A tryptophan sits on a strand of our target, a TIR domain-containing protein from a Candidatus Aminicenantes bacterium, in a site it shares with a phenylalanine and several charged residues. Our binder is a nanobody, numbered sequentially along its chain. All structures and binding effects here are computed predictions; none has been measured.

The target: MPPPESPIESKDAIRQIFISYSHKDKKFVNRLTIDLENAGMNVWVDEKKIKVGDSIPQKVEEGISGCDFFCLVISRHSVNSKWVEREYRTALNMQLSPGTTPKILPLLIEGVELPLLLREIKYADFSRDYKSGFNDLLNAIKKQ

The starting nanobody: EVQLVESGGGLVQAGGSLRLSCVASGITLGNGPVAWYRQPPGNERDWVATIMGGGTNYADSVKGRFTVSRDNAKNTLYLQMNSLEPEDTATYYCWDYKHRIWGQGTLVTVSS

In silico complex, binder last:
């Protein structure tokens, strides 16, 4: 138990949201960042040039472990890459570890088929309507 | 023992500056999110600023006046507070998100 009141136990605690995305999806992420910040959250972004074998740098991985949510932007620029599989497995291993770990939230922004690994986890669907996807995301954040 | 210890608070005139320090022991702050919060007398604790890696976020009320930084070699979080106003009077706390621990706080009083 922390001696003073913890902001995590307060409804006003500022959530830490990490977003990993292909650089080709930057316009979506810029809009999302503004909207999340207006909703009272801290947003951290890591823009990737997605190639086979890419991985999260250790320095970024250490930072992610303290965040509340790890968002993966899924588009035709990122789907079916080894990058998606690796980032999902890394974040899943964090969730299985003791202590505070981020929850994985795929953000589907185009009408692409989700990779098999992501089909059974809850995701926010921006592909038909941005506001609907953003509401999905907000509900997932508040429910935790 | 694991703890965060704030220091650098005190009495300062409006328009003045202070630099707060938060030294971690028993844990490494690293590159994860670490934040400053403040609790004005008789009020709830408010978020001030967060640093993660090389990025920073600030509450609107302190943007342009406060700067959060961190020195990983010293395992220390800093808050440089400039152009202080009486409304900045509060006990300032540091918070490590990964380990879920608070410091004990350091009091800042800004007089008119």
């Amino acid at each position: 138990m922390p001696p003073p009141e913890s902001p995590i136990e307060s409804k006003d605690a500022i959530r830490q949201i990490f977003i990993s995305y292909s650089h080709k999806d930057k316009k979506f992420v810029n809009r999302l960042t503004i909207d999340l910040e207006n909703a009272g959250m801290n947003v951290w972004v890591d823009e990737k040039k997605i190639k086979v074998g890419d991985s999260i740098p250790q320095k970024v991985e250490e930072g992610i472990s303290g965040c509340d949510f790890f968002c993966l932007v899924i588009s035709r620029h990122s789907v079916n890459s080894k990058w998606v599989e690796r980032e999902y497995r890394t974040a899943l291993n964090m969730q299985l570890s003791p202590g505070t770990t981020p929850k994985i939230l795929p953000l589907l922004i185009e009408g692409v088929e989700l990779p098999l690994l992501l089909r059974e986890i809850k995701y926010a669907d921006f592909s038909r309507d941005y506001k609907s996807g953003f509401n999905d995301l907000l509900n997932a954040i508040k429910k935790q | 023992e694991v703890q965060l210890v704030e220091s650098g608070g005190g009495l300062v005139q409006a328009g003045g500056s202070l630099r707060l320090s938060c030294v971690a022991s028993g844990i490494t702050l690293g590159n994860g999110p670490v934040a400053w919060y403040r609790q004005p007398p008789g009020n709830e604790r408010d978020w001030v600023a967060t640093i993660m890696g090389g990025g920073t976020n600030y509450a609107d009320s302190v943007k342009g006046r406060f700067t959060v930084s961190r020195d990983n070699a010293k395992n220390t979080l800093y808050l440089q507070m400039n152009s202080l106003e009486p409304e900045d009077t509060a006990t300032y706390y540091c918070w490590d998100y990964k380990h879920r621990i608070w410091g004990q706080g350091t009091l800042v009083t800004v007089s008119s």

That tryptophan is W44. At the start, binder M52 in CDR2 rests against it and target F18, G63 and C67. Each variant is built on the best design so far, the template.

## G54D

If you try G54D, what would you anticipate for binding? A predicted improvement. The CDR2 glycine has no lasting contact, whereas aspartate forms a salt bridge with target K59. That charge pairing likely explains the gain, and D54 joins the template.

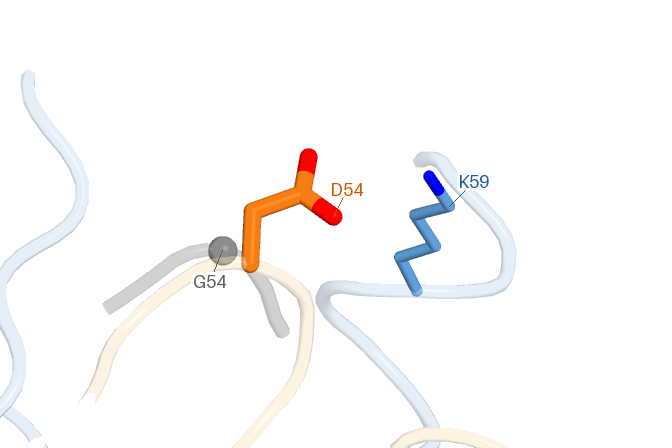
G54D beside target K59, with the old residue gray, the new one orange and the target blue. These views use one predicted model apiece and draw its polar contacts as dashes; some don't hold up in repeat predictions, and the text doesn't count them.

## N31Y+M52F

Does N31Y+M52F make the binder less effective? Yes, far less, by prediction. In the template, N31 of CDR1 hydrogen-bonds to target E62 and M52 covers the patch around W44. The variant cannot be placed reliably, so its contacts offer no explanation.

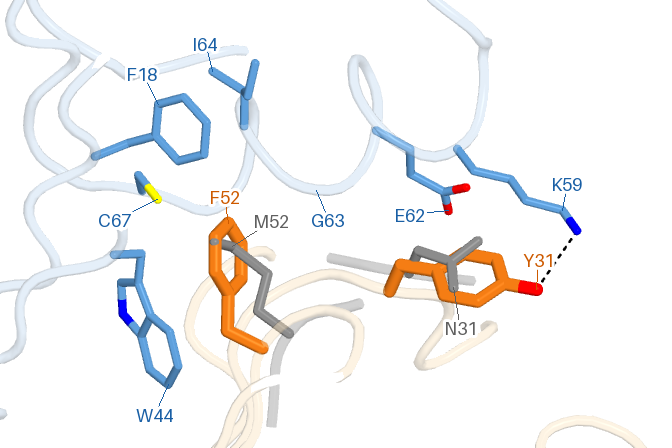
M52F and N31Y with target F18, W44, K59 and E62.

## G55P+K98R

Should we consider G55P+K98R a downgrade? Yes, a large predicted one, with no dependable binding geometry. Binder G55 only grazes target W44, and K98 in CDR3 brushes S65 and G66. Proline might distort CDR2, but neither mutation is tested alone.

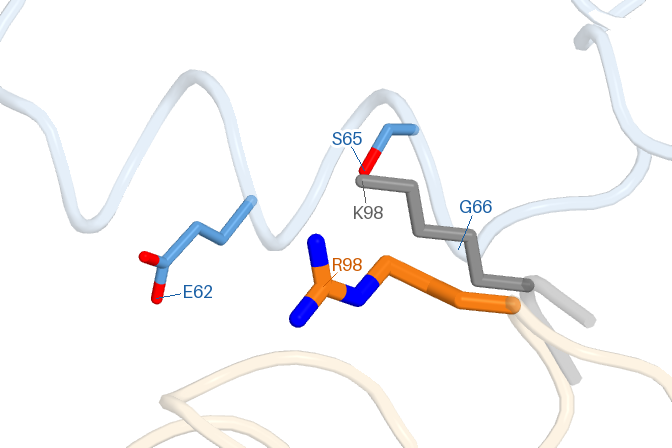
K98R near target E62, S65 and G66.

## M52W+G55L+W95T+Y97S

What would you expect from M52W+G55L+W95T+Y97S? A steep decline in predicted binding, and no settled complex. Bulk is added near target W44, while CDR3 loses W95, which lies against target S10 and A13, and Y97, which hydrogen-bonds to I14 and Q16. Either crowding or lost packing could be responsible.

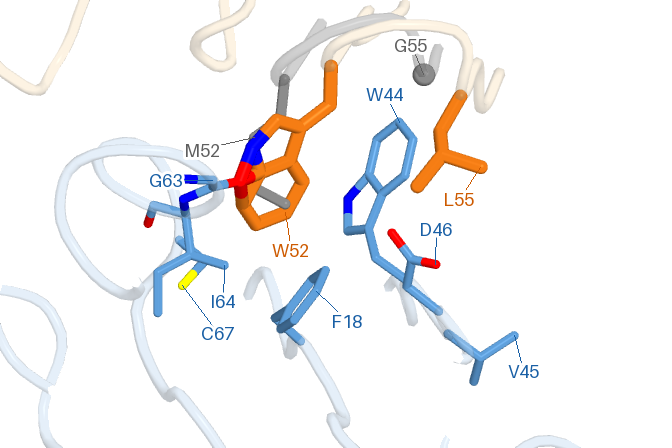
M52W and G55L around target F18, W44 and C67.

## G55V+Y97K

Does G55V+Y97K weaken binding? Yes, greatly, in the model, which finds no convincing fit. Valine restricts a flexible CDR2 position, and lysine replaces the ring lying on target A13 and Q16 with a charge that may be costly to bury.

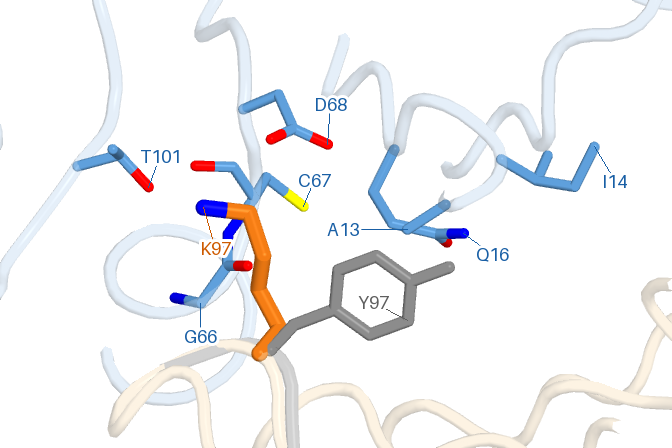
Y97K, laid onto the template's pose, near target A13, I14 and Q16.

## T50L+T56V

Is T50L+T56V a step down from the template? Yes, a long one by prediction, leaving the nanobody's placement uncertain. Binder T56 merely skims target W44, but T50 presses on it and hydrogen-bonds to N42. Leucine cannot make that bond, a plausible though unisolated cause.

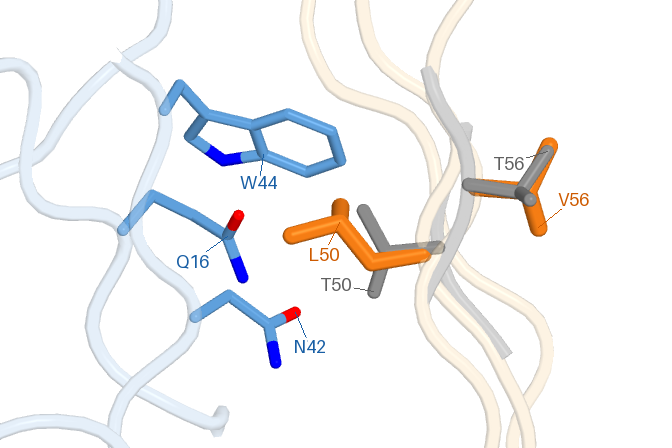
T50L and T56V, overlaid on the template's pose, with target Q16, N42 and W44.

## D54S+G55D+K98H+R100S

Suppose we try D54S+G55D+K98H+R100S: what happens? Predicted binding falls sharply, and no trustworthy arrangement emerges. The mutations remove the charges pairing binder D54 with target K59 and binder R100 with target D68. An aspartate one position along apparently cannot rescue the combination.

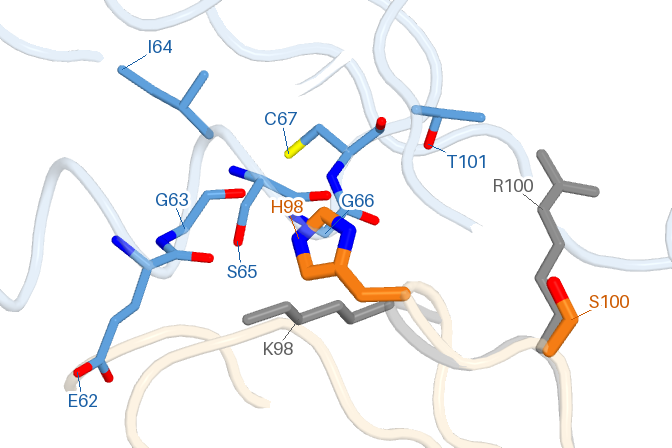
K98H and R100S, laid onto the template's pose, near target S65, G66 and C67.

## M52G+D54G+N57K+R100K

Does M52G+D54G+N57K+R100K leave a poorer binder? Yes, a much poorer one, as computed. Binder K57 gains a salt bridge to target E37 and a hydrogen bond to the V43 backbone. But G52 gives up nearly all of methionine's packing, the bridges to target K59 and D68 vanish, and binder N31 leaves target E62. Those losses presumably outweigh the gain.

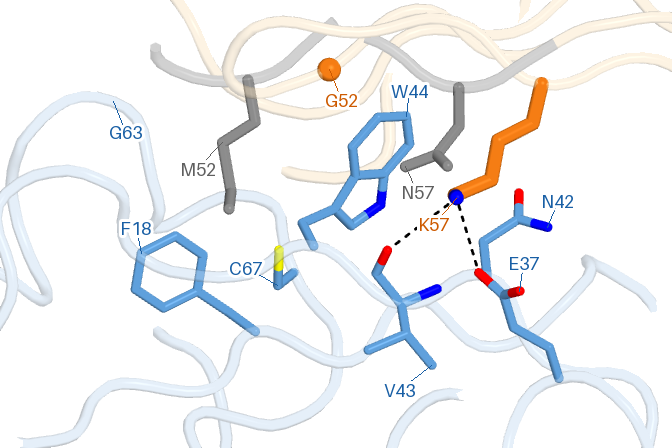
N57K and M52G with target F18, E37, V43 and W44.

## M52L+G55N

Should M52L+G55N count as a downgrade? Yes, a severe one in the prediction. Leucine keeps target F18 and W44 but here loses G63 and C67, while N55 settles against W44. The cost could lie in thinner packing or in replacing a flexible glycine; this pair cannot tell us which.

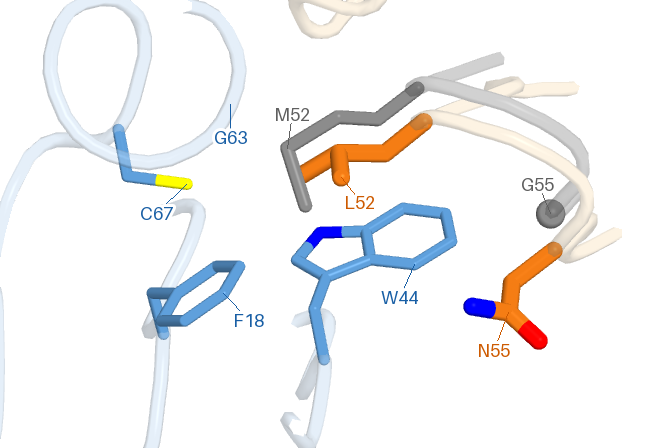
M52L and G55N against target F18, W44, G63 and C67.

## N31L+G32A

What do you anticipate from N31L+G32A in CDR1? Essentially no predicted change. Leucine still lies against target K59 and E62 and keeps the backbone hydrogen bond, while alanine adds only glancing contacts. The side-chain bond to E62 and binder D54's salt bridge disappear, and the contacts do not show why that costs so little. The template stays.

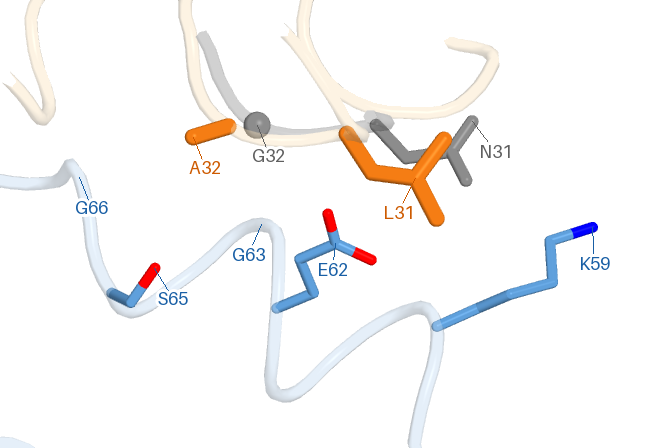
N31L and G32A near target K59, E62 and G63.

## G32A+P33A+T50R+Y97D

Does G32A+P33A+T50R+Y97D impair binding? Yes, badly, according to the model, and no clear docking remains. Binder P33 normally rests on target Q16 and G66. Besides its loss, arginine may crowd target N42 and W44, and aspartate may repel target D68.

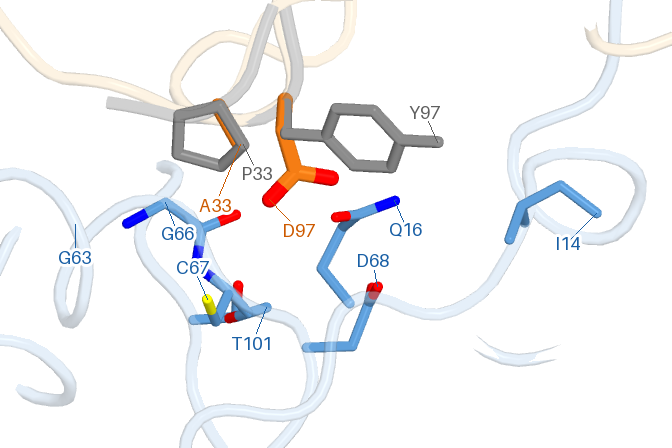
Y97D and P33A, overlaid on the template's pose, with target Q16, G66 and D68.

## M52F+Y97N

Would you call M52F+Y97N a downgrade? No, it is a predicted upgrade. Phenylalanine keeps methionine's partners and also reaches target I64. N97 trades tyrosine's hydrogen bonds to target I14 and Q16 for bonds to D68 and the G66 backbone. Binder K98 now bonds to target S65, although N31 loses some contact with E62. Broader packing and the new polar network may both help, and both mutations carry forward.

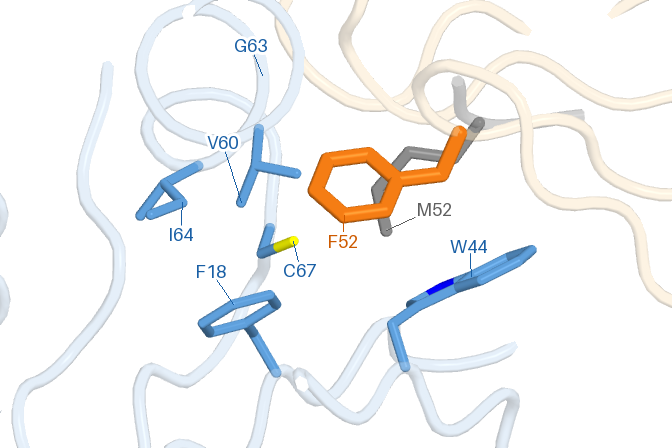
M52F among target F18, W44, G63, I64 and C67.

## N97S

What outcome would you expect from N97S alone? A large drop in predicted binding. Serine hardly reaches target Q16 and G66, and the hydrogen bonds to G66 and D68 are gone. Binder P33 also loses target C67, and K98 its bond to S65. Being polar is apparently not enough: asparagine's longer reach and amide group seem to matter.

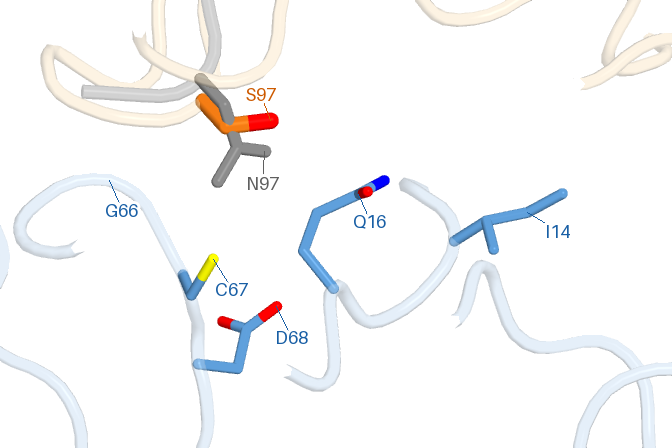
N97S near target Q16, G66 and D68.

## G53S

Does G53S render the binder less effective? Yes, far less by prediction, with no reliable fit. This CDR2 glycine only brushes target K59, so lost contacts hardly explain it. The loop may need a backbone shape that favors glycine, or lack room for a side chain.

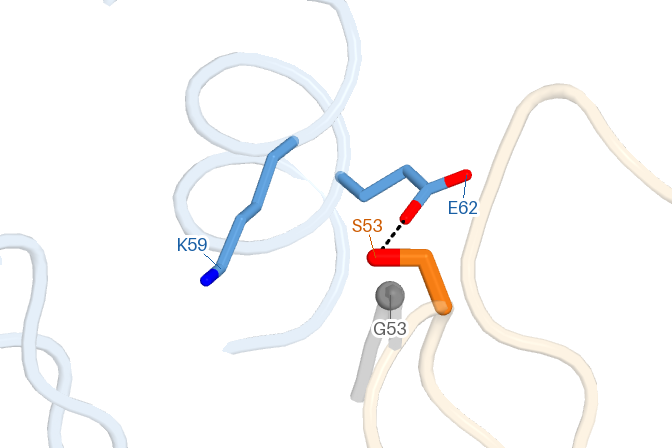
G53S beside target K59 and E62.

## N31K+T56I+N57G+R100M

Is N31K+T56I+N57G+R100M a step backward? Yes, a big one as modelled, and the complex is left unresolved. Lysine brings a like charge toward target K59, glycine removes N57's packing on W44, and methionine cannot replace R100's salt bridge to D68. Any of these could contribute.

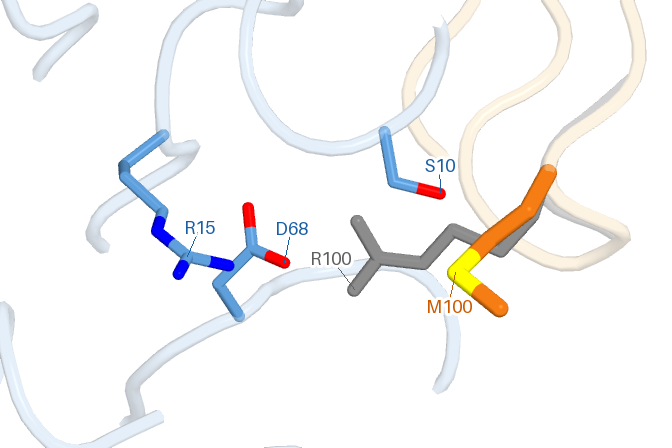
R100M, laid onto the template's pose, near target S10, R15 and D68.

## N31Y+F52L+N57K+H99R

If we make N31Y+F52L+N57K+H99R, where does binding go? It is predicted to improve, and all four mutations enter the template. Where N57 touched only target W44, K57 adds a salt bridge to E37, packing on N42 and V43, and a hydrogen bond to the V43 backbone. Y31 lies along target K59 and E62, L52 holds F18, W44 and G63 but releases I64 and C67, and R99 finds no steady partner.

K57 looks the likeliest contributor, though it is not isolated. Notice that Y31, L52 and K57 each appeared earlier in a losing variant: a combination's result is no verdict on its members.

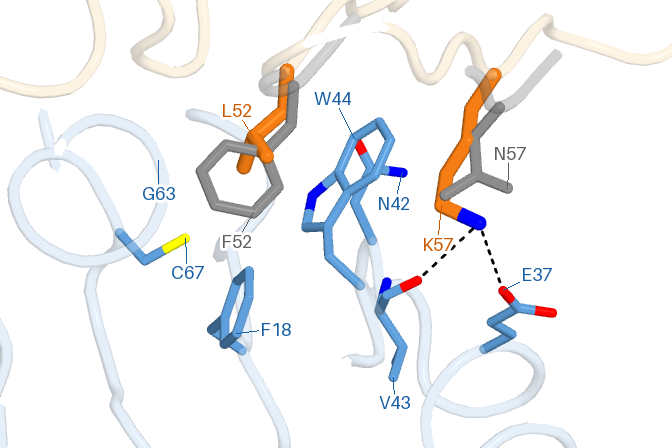
F52L and N57K with target F18, E37, V43 and W44.

## T50K+K57W+W95R+R100N

Does T50K+K57W+W95R+R100N reduce binding? Yes, heavily, in the prediction, with no credible placement. The mutations remove the side chains that bond to target N42, E37 and D68, along with the ring resting on S10 and A13. That is probably too much to lose together.

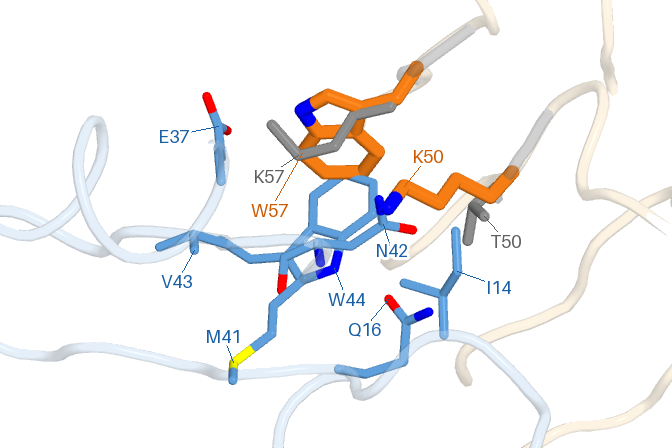
K57W and T50K, overlaid on the template's pose, near target E37, N42 and W44.

## What does this target want?

The best design carries N31Y+M52L+G54D+N57K+Y97N+H99R and is predicted to bind far better than the start, with a confidently modelled interface.

Its sequence: EVQLVESGGGLVQAGGSLRLSCVASGITLGYGPVAWYRQPPGNERDWVATILGDGTKYADSVKGRFTVSRDNAKNTLYLQMNSLEPEDTATYYCWDNKRRIWGQGTLVTVSS

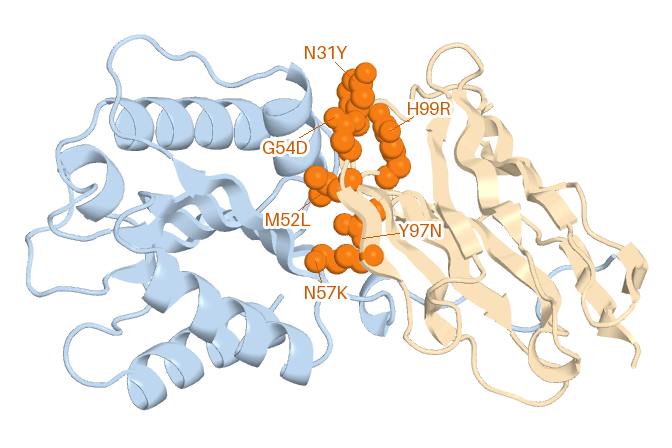
The final complex, with the target pale blue, the binder pale orange and the side chains that differ from the start as orange spheres.

The predictions favor a hydrophobic side chain at binder position 52 against target F18 and W44; methionine, phenylalanine and leucine each serve in a suitable context. Around it they favor complementary charges: binder D54 for target K59, K57 for E37 and R100 for D68. Of these, only D54 is tested alone.

They also favor compact hydrogen-bonding residues, with T50 facing target N42 and N97 facing G66 and D68. Binder P33 and W95 supply packing throughout, while position 31 can accommodate asparagine, leucine or tyrosine.

The clearest things to avoid are serine at 53 and shortening N97 to serine. Every variant that replaces binder T50, G55, W95 or R100 also fares much worse, though always alongside other mutations, so the predictions tentatively favor leaving those in place.